The target here is a phage tail protein from Stenotrophomonas, possibly a single domain of a longer chain. Phage tails are the structures that many bacterial viruses use to recognize and attach to their hosts.

Target sequence: MKLPDIDVVIQAIGQDTSSAPLSRLLLDLEIGERDFRHYPLKLAGMRFWTDEENTLQLEFKDVGLLVDIPYHDLDEGPWVLTSVALWGARVSKKNKVRKEKPAYSGPLPCGLSFSMLRQHVRERLAALSAGNAVEMGFDGEVDVWCVSGLELAVDFSGPDDSIRCISLSIPIKRSDHHP

The binder is a minibinder, a small helical protein of 72 residues.

Starting binder sequence: MDELYDKLYDLFEDYVPNDDAVDLIVKFVLKKYKIKNLDDLPEFDLKEIIALASEVRKGAYTKEETIAILER

The site on the target is mostly strand and loop, and it has several distinct zones. Leu41, Leu43, Met46, Phe48 and Trp87 form a greasy stretch. Next to it is a strongly basic patch with Arg90, Lys93, Lys94 and Lys101. Glu59 provides an isolated negative charge, and Phe138 stands out on a loop flanked by Asp139 and Glu141. The starting binder meets the basic patch with acidic residues on helix 1, the greasy stretch with helix 3, and Phe138 with helices 2 and 4.

Everything below is computed: models supply both the structures and the verdicts, and nothing has been measured at the bench.

## Trial 1: I50F + G59Q

Binding strength for the I50F + G59Q mutant is predicted to be lower than for the parent sequence, here the starting design. Binder Ile50, on helix 3, rests against target Leu41 and Phe48, while Phe50 only grazes them. Gly59, in the loop after that helix, has marginal contacts. Gln59 reaches target Ile172 and adds a backbone hydrogen bond to Arg174. Nearby, binder Arg57 loses its salt bridge with target Glu59 and its hydrogen bond to Ser83. The bulkier Phe50 may fit the greasy surface less well, but the two mutations can't be separated. The parent stays as it was.

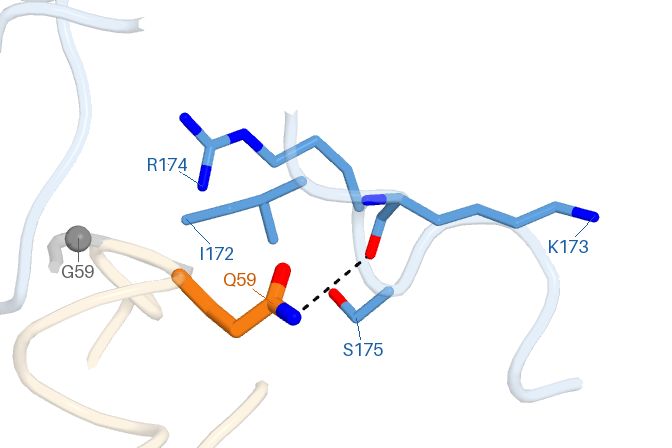
G59Q beside target residues Ile172, Lys173, Arg174 and Ser175, with the old side chain in gray, the new one in orange and the target in blue. Here and below, any dashes link polar atoms that lie close in one sampled model; the text goes by what most predictions agree on, which may be fewer bonds.

## Trial 2: D10E

In the D10E mutant, the binder's hold on the target is predicted to be much weaker. Binder Asp10, on helix 1, sits at the edge of the basic patch with only slight contact to target Ser92 and Lys94. Glu10 forms a salt bridge with Lys94, a sensible match of opposite charges. Yet the whole modelled pose shifts: binder Asp14 loses its backbone hydrogen bond to target Gln57, and Pro17 comes away from Trp87. One plausible reading is that the new charge pair doesn't make up for those losses. The starting design remains the parent.

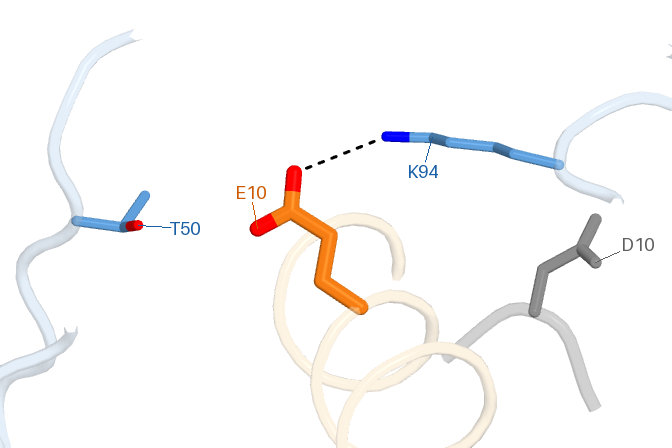
D10E beside target residues Thr50 and Lys94.

## Trial 3: E13I + K63Y

Mutation: E13I + K63Y; predicted binding call: strongly weakened relative to the parent sequence. Binder Glu13, on helix 1, has a hydrogen bond to target Ser92 and a salt bridge with Lys101. Ile13 keeps neither and makes only marginal contact with Lys94. At the other end of the interface, on helix 4, Lys63 and its replacement Tyr63 both lie against target Phe138. An uncharged, greasy side chain is probably a poor match for the basic patch, though K63Y may share the blame. The parent is unchanged.

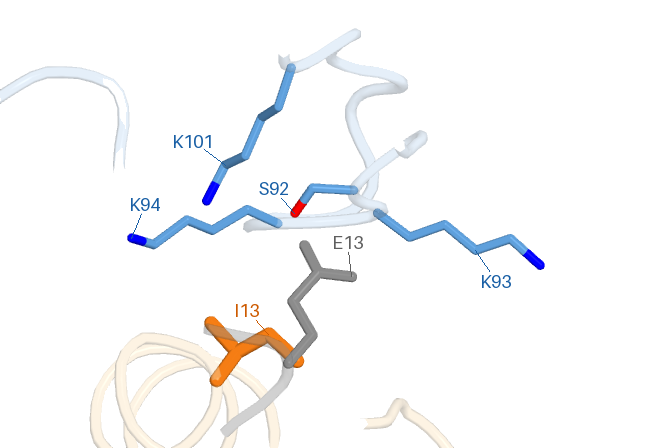
E13I beside target residues Ser92, Lys93, Lys94 and Lys101.

## Trial 4: K63A

Binding strength for the K63A mutant is predicted to be far lower than for the parent sequence. The local change looks modest, since both Lys63 and the much smaller Ala63 touch target Phe138. The visible losses lie elsewhere: binder Asn18 leaves target Glu141, Lys47 loses a hydrogen bond to the backbone of Lys42, and Arg57 loses its salt bridge with Glu59. Why a change on helix 4 would accompany these is not clear from the contacts. The starting design is still the parent.

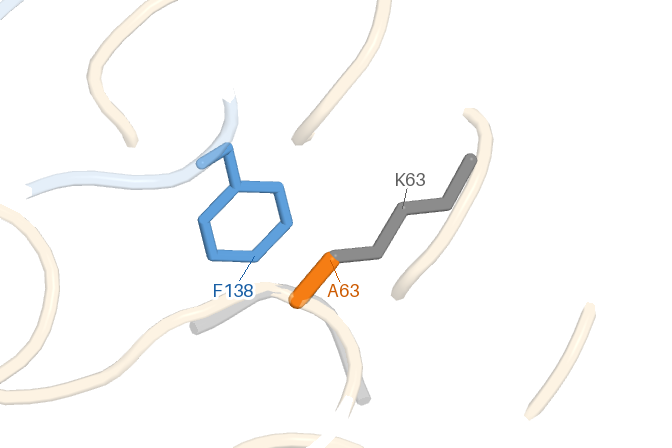
K63A beside target residue Phe138.

## Trial 5: E48F

In the E48F mutant, the binder's hold on the target is predicted to be stronger. Binder Glu48, on helix 3, makes only slight contact with target Leu43, and Phe48 makes no lasting contact with the target at all. The gains appear away from the mutation, as backbone-to-backbone hydrogen bonds from binder Gly59 to target Gly137 and from binder Lys63 to target Phe138. The contacts don't explain how the new side chain would bring these about. E48F is carried forward and becomes the parent sequence.

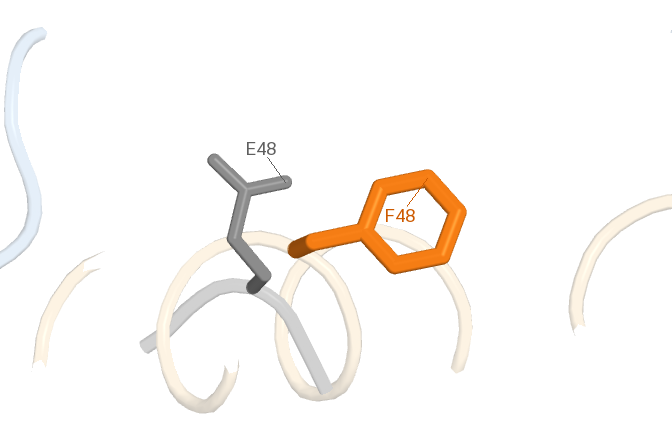
E48F on the binder, with no target residue close enough to be drawn.

## Trial 6: E13A + Y61E

Mutation: E13A + Y61E; predicted binding call: strongly weakened relative to the parent sequence. In the parent, binder Glu13 has a hydrogen bond to target Ser92, and Tyr61, in the loop before helix 4, pairs backbone to backbone with Phe138. The model gives no trustworthy placement for either replacement, so there are no new contacts to compare. Alanine can't supply the charge or the side-chain hydrogen bond of glutamate, which may matter beside so many lysines, but Y61E could equally be responsible. The E48F parent stays.

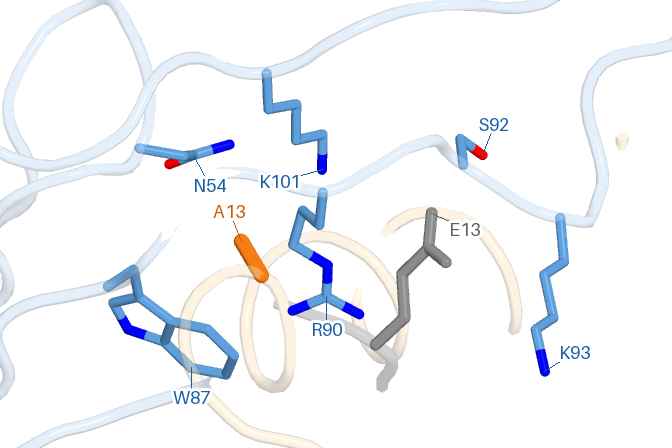
E13A beside target residues Asn54, Trp87, Arg90, Ser92, Lys93 and Lys101.

## Trial 7: Y15K

Binding strength for the Y15K mutant is predicted to be far lower than for the parent sequence. Binder Tyr15, on helix 1, lies against target Leu41 and Phe48. Lys15 gives up both and just brushes Trp87. The backbone pairings of binder Gly59 with Gly137 and Lys63 with Phe138 disappear too, as does Asn18's contact with Glu141. A charged, flexible lysine is likely a poor stand-in for an aromatic ring on a greasy surface. The parent remains E48F.

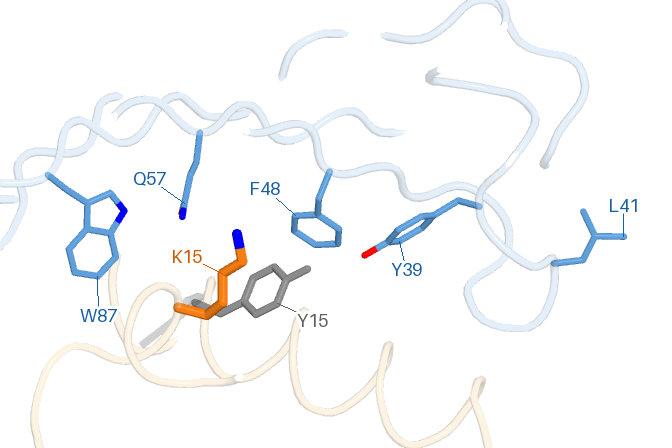
Y15K beside target residues Tyr39, Leu41, Phe48, Gln57 and Trp87.

## Trial 8: D14N + Y15K

In the D14N + Y15K mutant, the binder's hold on the target is predicted to be much weaker. Binder Asp14 starts with a salt bridge to target Lys101, a hydrogen bond to Asn54 and a backbone hydrogen bond to Gln57, while Tyr15 covers Leu41 and Phe48. The modelled position of the mutant is too uncertain to say what Asn14 and Lys15 touch. Because Y15K alone already carries a large predicted loss, this pair says little about D14N. The parent doesn't change.

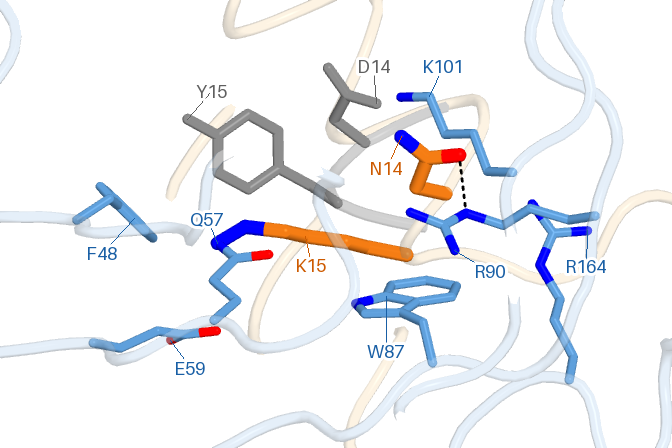
D14N + Y15K beside target residues Phe48, Gln57, Glu59, Trp87, Arg90, Lys101 and Arg164.

## Trial 9: L46F

Mutation: L46F; predicted binding call: about level with the parent sequence. Binder Leu46, on helix 3, has no lasting contact with the target in this parent. Phe46 settles against target Leu43, a reasonable pairing of two hydrophobic side chains. That extra contact doesn't translate into a predicted gain, perhaps because it lies at the margin of the interface. The mutation isn't carried forward.

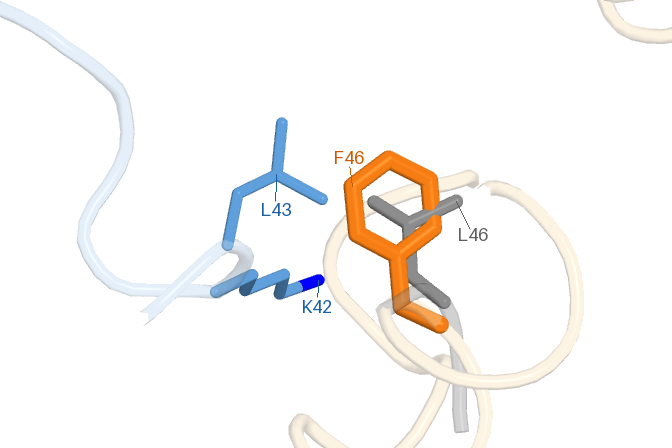
L46F beside target residues Lys42 and Leu43.

## Trial 10: K63F

Binding strength for the K63F mutant is predicted to be far lower than for the parent sequence. Phe63 still lies against target Phe138, as Lys63 does, but the backbone-to-backbone hydrogen bond with Phe138 is gone. Binder Asn18 also leaves target Glu141, and Asp19 loses its salt bridge with Lys93. Alanine and phenylalanine differ greatly in size, yet both fare badly here. What they share is the absence of lysine's positive charge, which may matter even though no contact shows its role. E48F is still the parent.

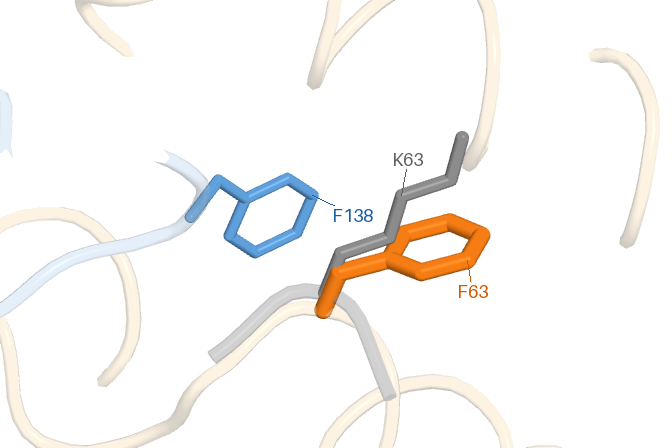
K63F beside target residue Phe138.

## Trial 11: K58N

In the K58N mutant, the binder's hold on the target is predicted to be much weaker. Binder Lys58, at the end of helix 3, forms a salt bridge with target Glu59 and lies along Ile172. Asn58 has a hydrogen bond to target Ser83 instead. Farther off, binder Asp19 loses its salt bridge with Lys93, and Arg57 loses contact with Cys165. Asparagine is shorter and neutral, so it can't replace the charge pairing with Glu59, which probably contributes to the drop. The parent stays as it was.

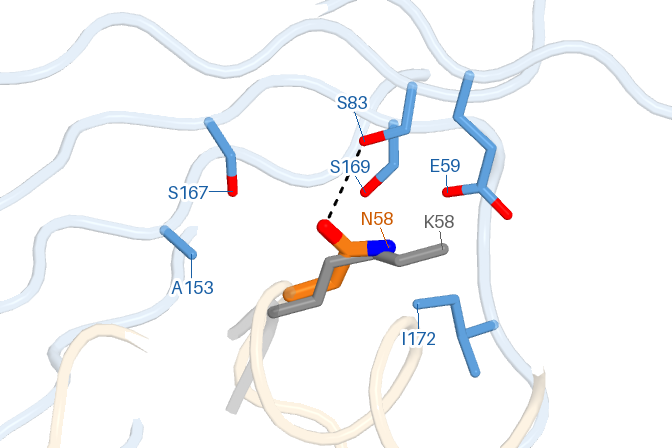
K58N beside target residues Glu59, Ser83, Ala153, Ser167, Ser169 and Ile172.

## Trial 12: L4I + Y15K

Mutation: L4I + Y15K; predicted binding call: strongly weakened relative to the parent sequence. Binder residue 4, near the start of helix 1, makes no lasting contact with the target as leucine or as isoleucine. At position 15, Tyr15's contacts with target Leu41 and Phe48 shrink to a light touch on Phe48 from Lys15. The result matches that of Y15K alone, so the loss of the aromatic ring is the likelier cause, although L4I can't be fully excluded. The parent is unchanged.

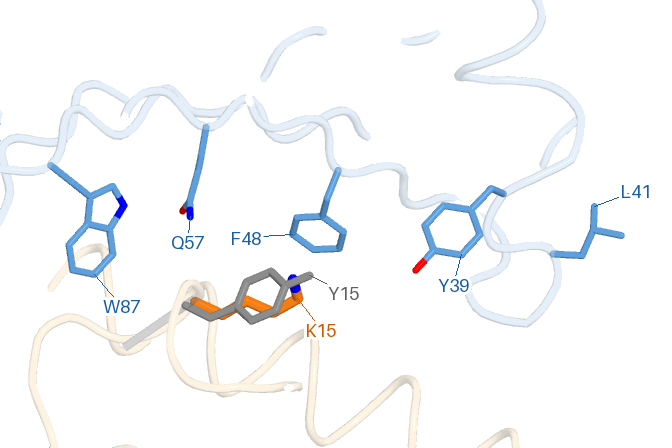
Y15K beside target residues Tyr39, Leu41, Phe48, Gln57 and Trp87.

## Trial 13: D10E + A51T

Binding strength for the D10E + A51T mutant is predicted to be higher than for the parent sequence. Glu10 again forms a salt bridge with target Lys94 and now lies along it as well. On helix 3, Ala51 sits against target Met46, whereas Thr51 only skims it. Around them, binder Leu46 gains contact with Leu43, and Lys47 gains a hydrogen bond to the backbone of Ala44. The charge match at Lys94 may help, but D10E alone looked much worse in the starting design, so the background or A51T may matter too. Both mutations join E48F in the new parent.

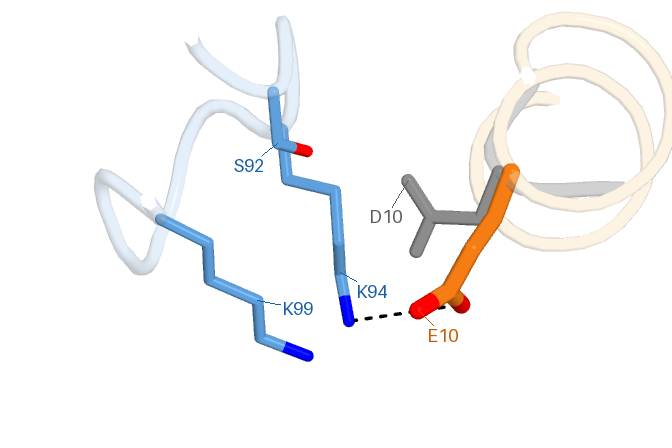
D10E beside target residues Ser92, Lys94 and Lys99.

## Trial 14: D14N + T62S

In the D14N + T62S mutant, the binder's hold on the target is predicted to be about unchanged. Binder Asp14 has salt bridges with target Arg90 and Lys101 and a backbone hydrogen bond to Gln57. Asn14 keeps the backbone bond and replaces the salt bridges with hydrogen bonds to Asn54 and Lys101. Thr62 and Ser62 both make slight contact with Gly137 and Phe138. The new polar contacts may offset the lost charge pairing. The parent stays the same.

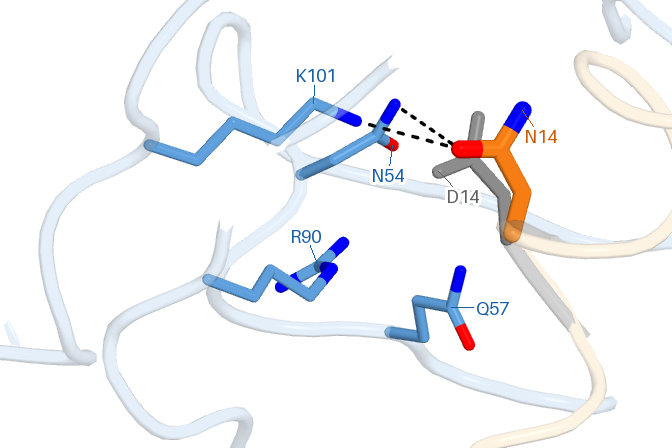
D14N beside target residues Asn54, Gln57, Arg90 and Lys101.

## Trial 15: Y15K + L46F

Mutation: Y15K + L46F; predicted binding call: strongly weakened relative to the parent sequence. Tyr15's contact with target Phe48 is replaced by Lys15 lying on Trp87, while Phe46 keeps Leu43 and adds Lys42. Binder Pro17 loses Trp87, and Asp14 loses its backbone hydrogen bond to Gln57. L46F alone was about neutral in an earlier parent, so Y15K is the likelier source of the loss. The parent is kept.

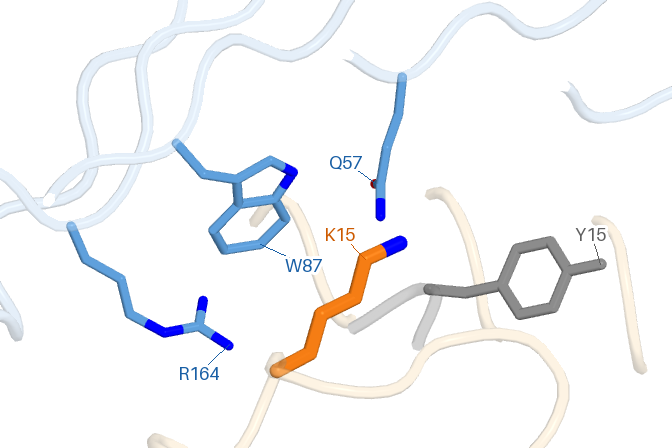
Y15K beside target residues Gln57, Trp87 and Arg164.

## The final design

The best design by prediction is the starting sequence with E48F + D10E + A51T, and it is modelled as a better binder than the start.

Final binder sequence: MDELYDKLYELFEDYVPNDDAVDLIVKFVLKKYKIKNLDDLPEFDLKFIITLASEVRKGAYTKEETIAILER

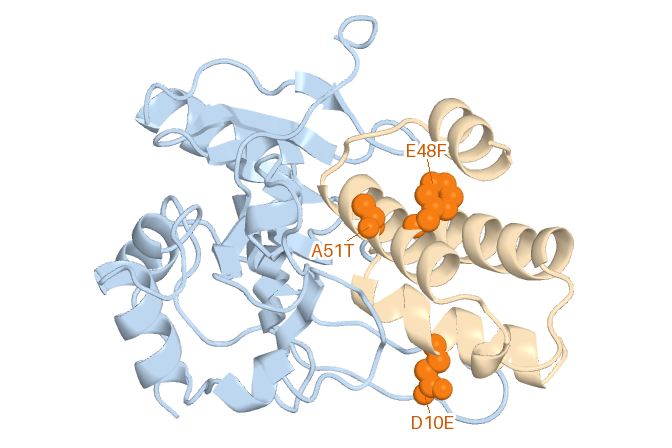
The whole final complex, with the target in pale blue, the binder in pale orange and the side chains that differ from the start as orange spheres.

## What this target wants from a binder

The predictions favor an aromatic residue at position 15, facing target Phe48. Lysine there goes with a large predicted loss every time, alone or in company, even when it finds Trp87. Nearby, isoleucine at 50 looks preferable to phenylalanine, though that comparison also included G59Q.

Facing the basic patch, helix 1 is best kept polar and largely acidic. Replacing Glu13 with a hydrophobic residue goes with large predicted losses, but always alongside a second mutation. Position 14 is more forgiving: asparagine, tested with T62S, is about level with aspartate. Glutamate at 10 can pair with Lys94, but its value seems to depend on the rest of the sequence.

Lysine is the safest choice at 58, where it pairs with target Glu59, and at 63, beside Phe138. At 63, contact with Phe138 isn't enough: alanine and phenylalanine both keep it and still look much worse, as does tyrosine when combined with E13I.

Position 46 accepts leucine or phenylalanine with little predicted difference. Phenylalanine at 48 is favored for reasons the contacts don't reveal, and threonine at 51 is supported only together with D10E. Pro17, which meets Trp87, and Arg57, which pairs with Glu59, are central to the final modelled interface but were never varied, so keeping them is a cautious choice, not a tested rule. Above all, the predictions advise against putting a charge on the greasy surface at position 15, or trading away the lysines at 58 and 63.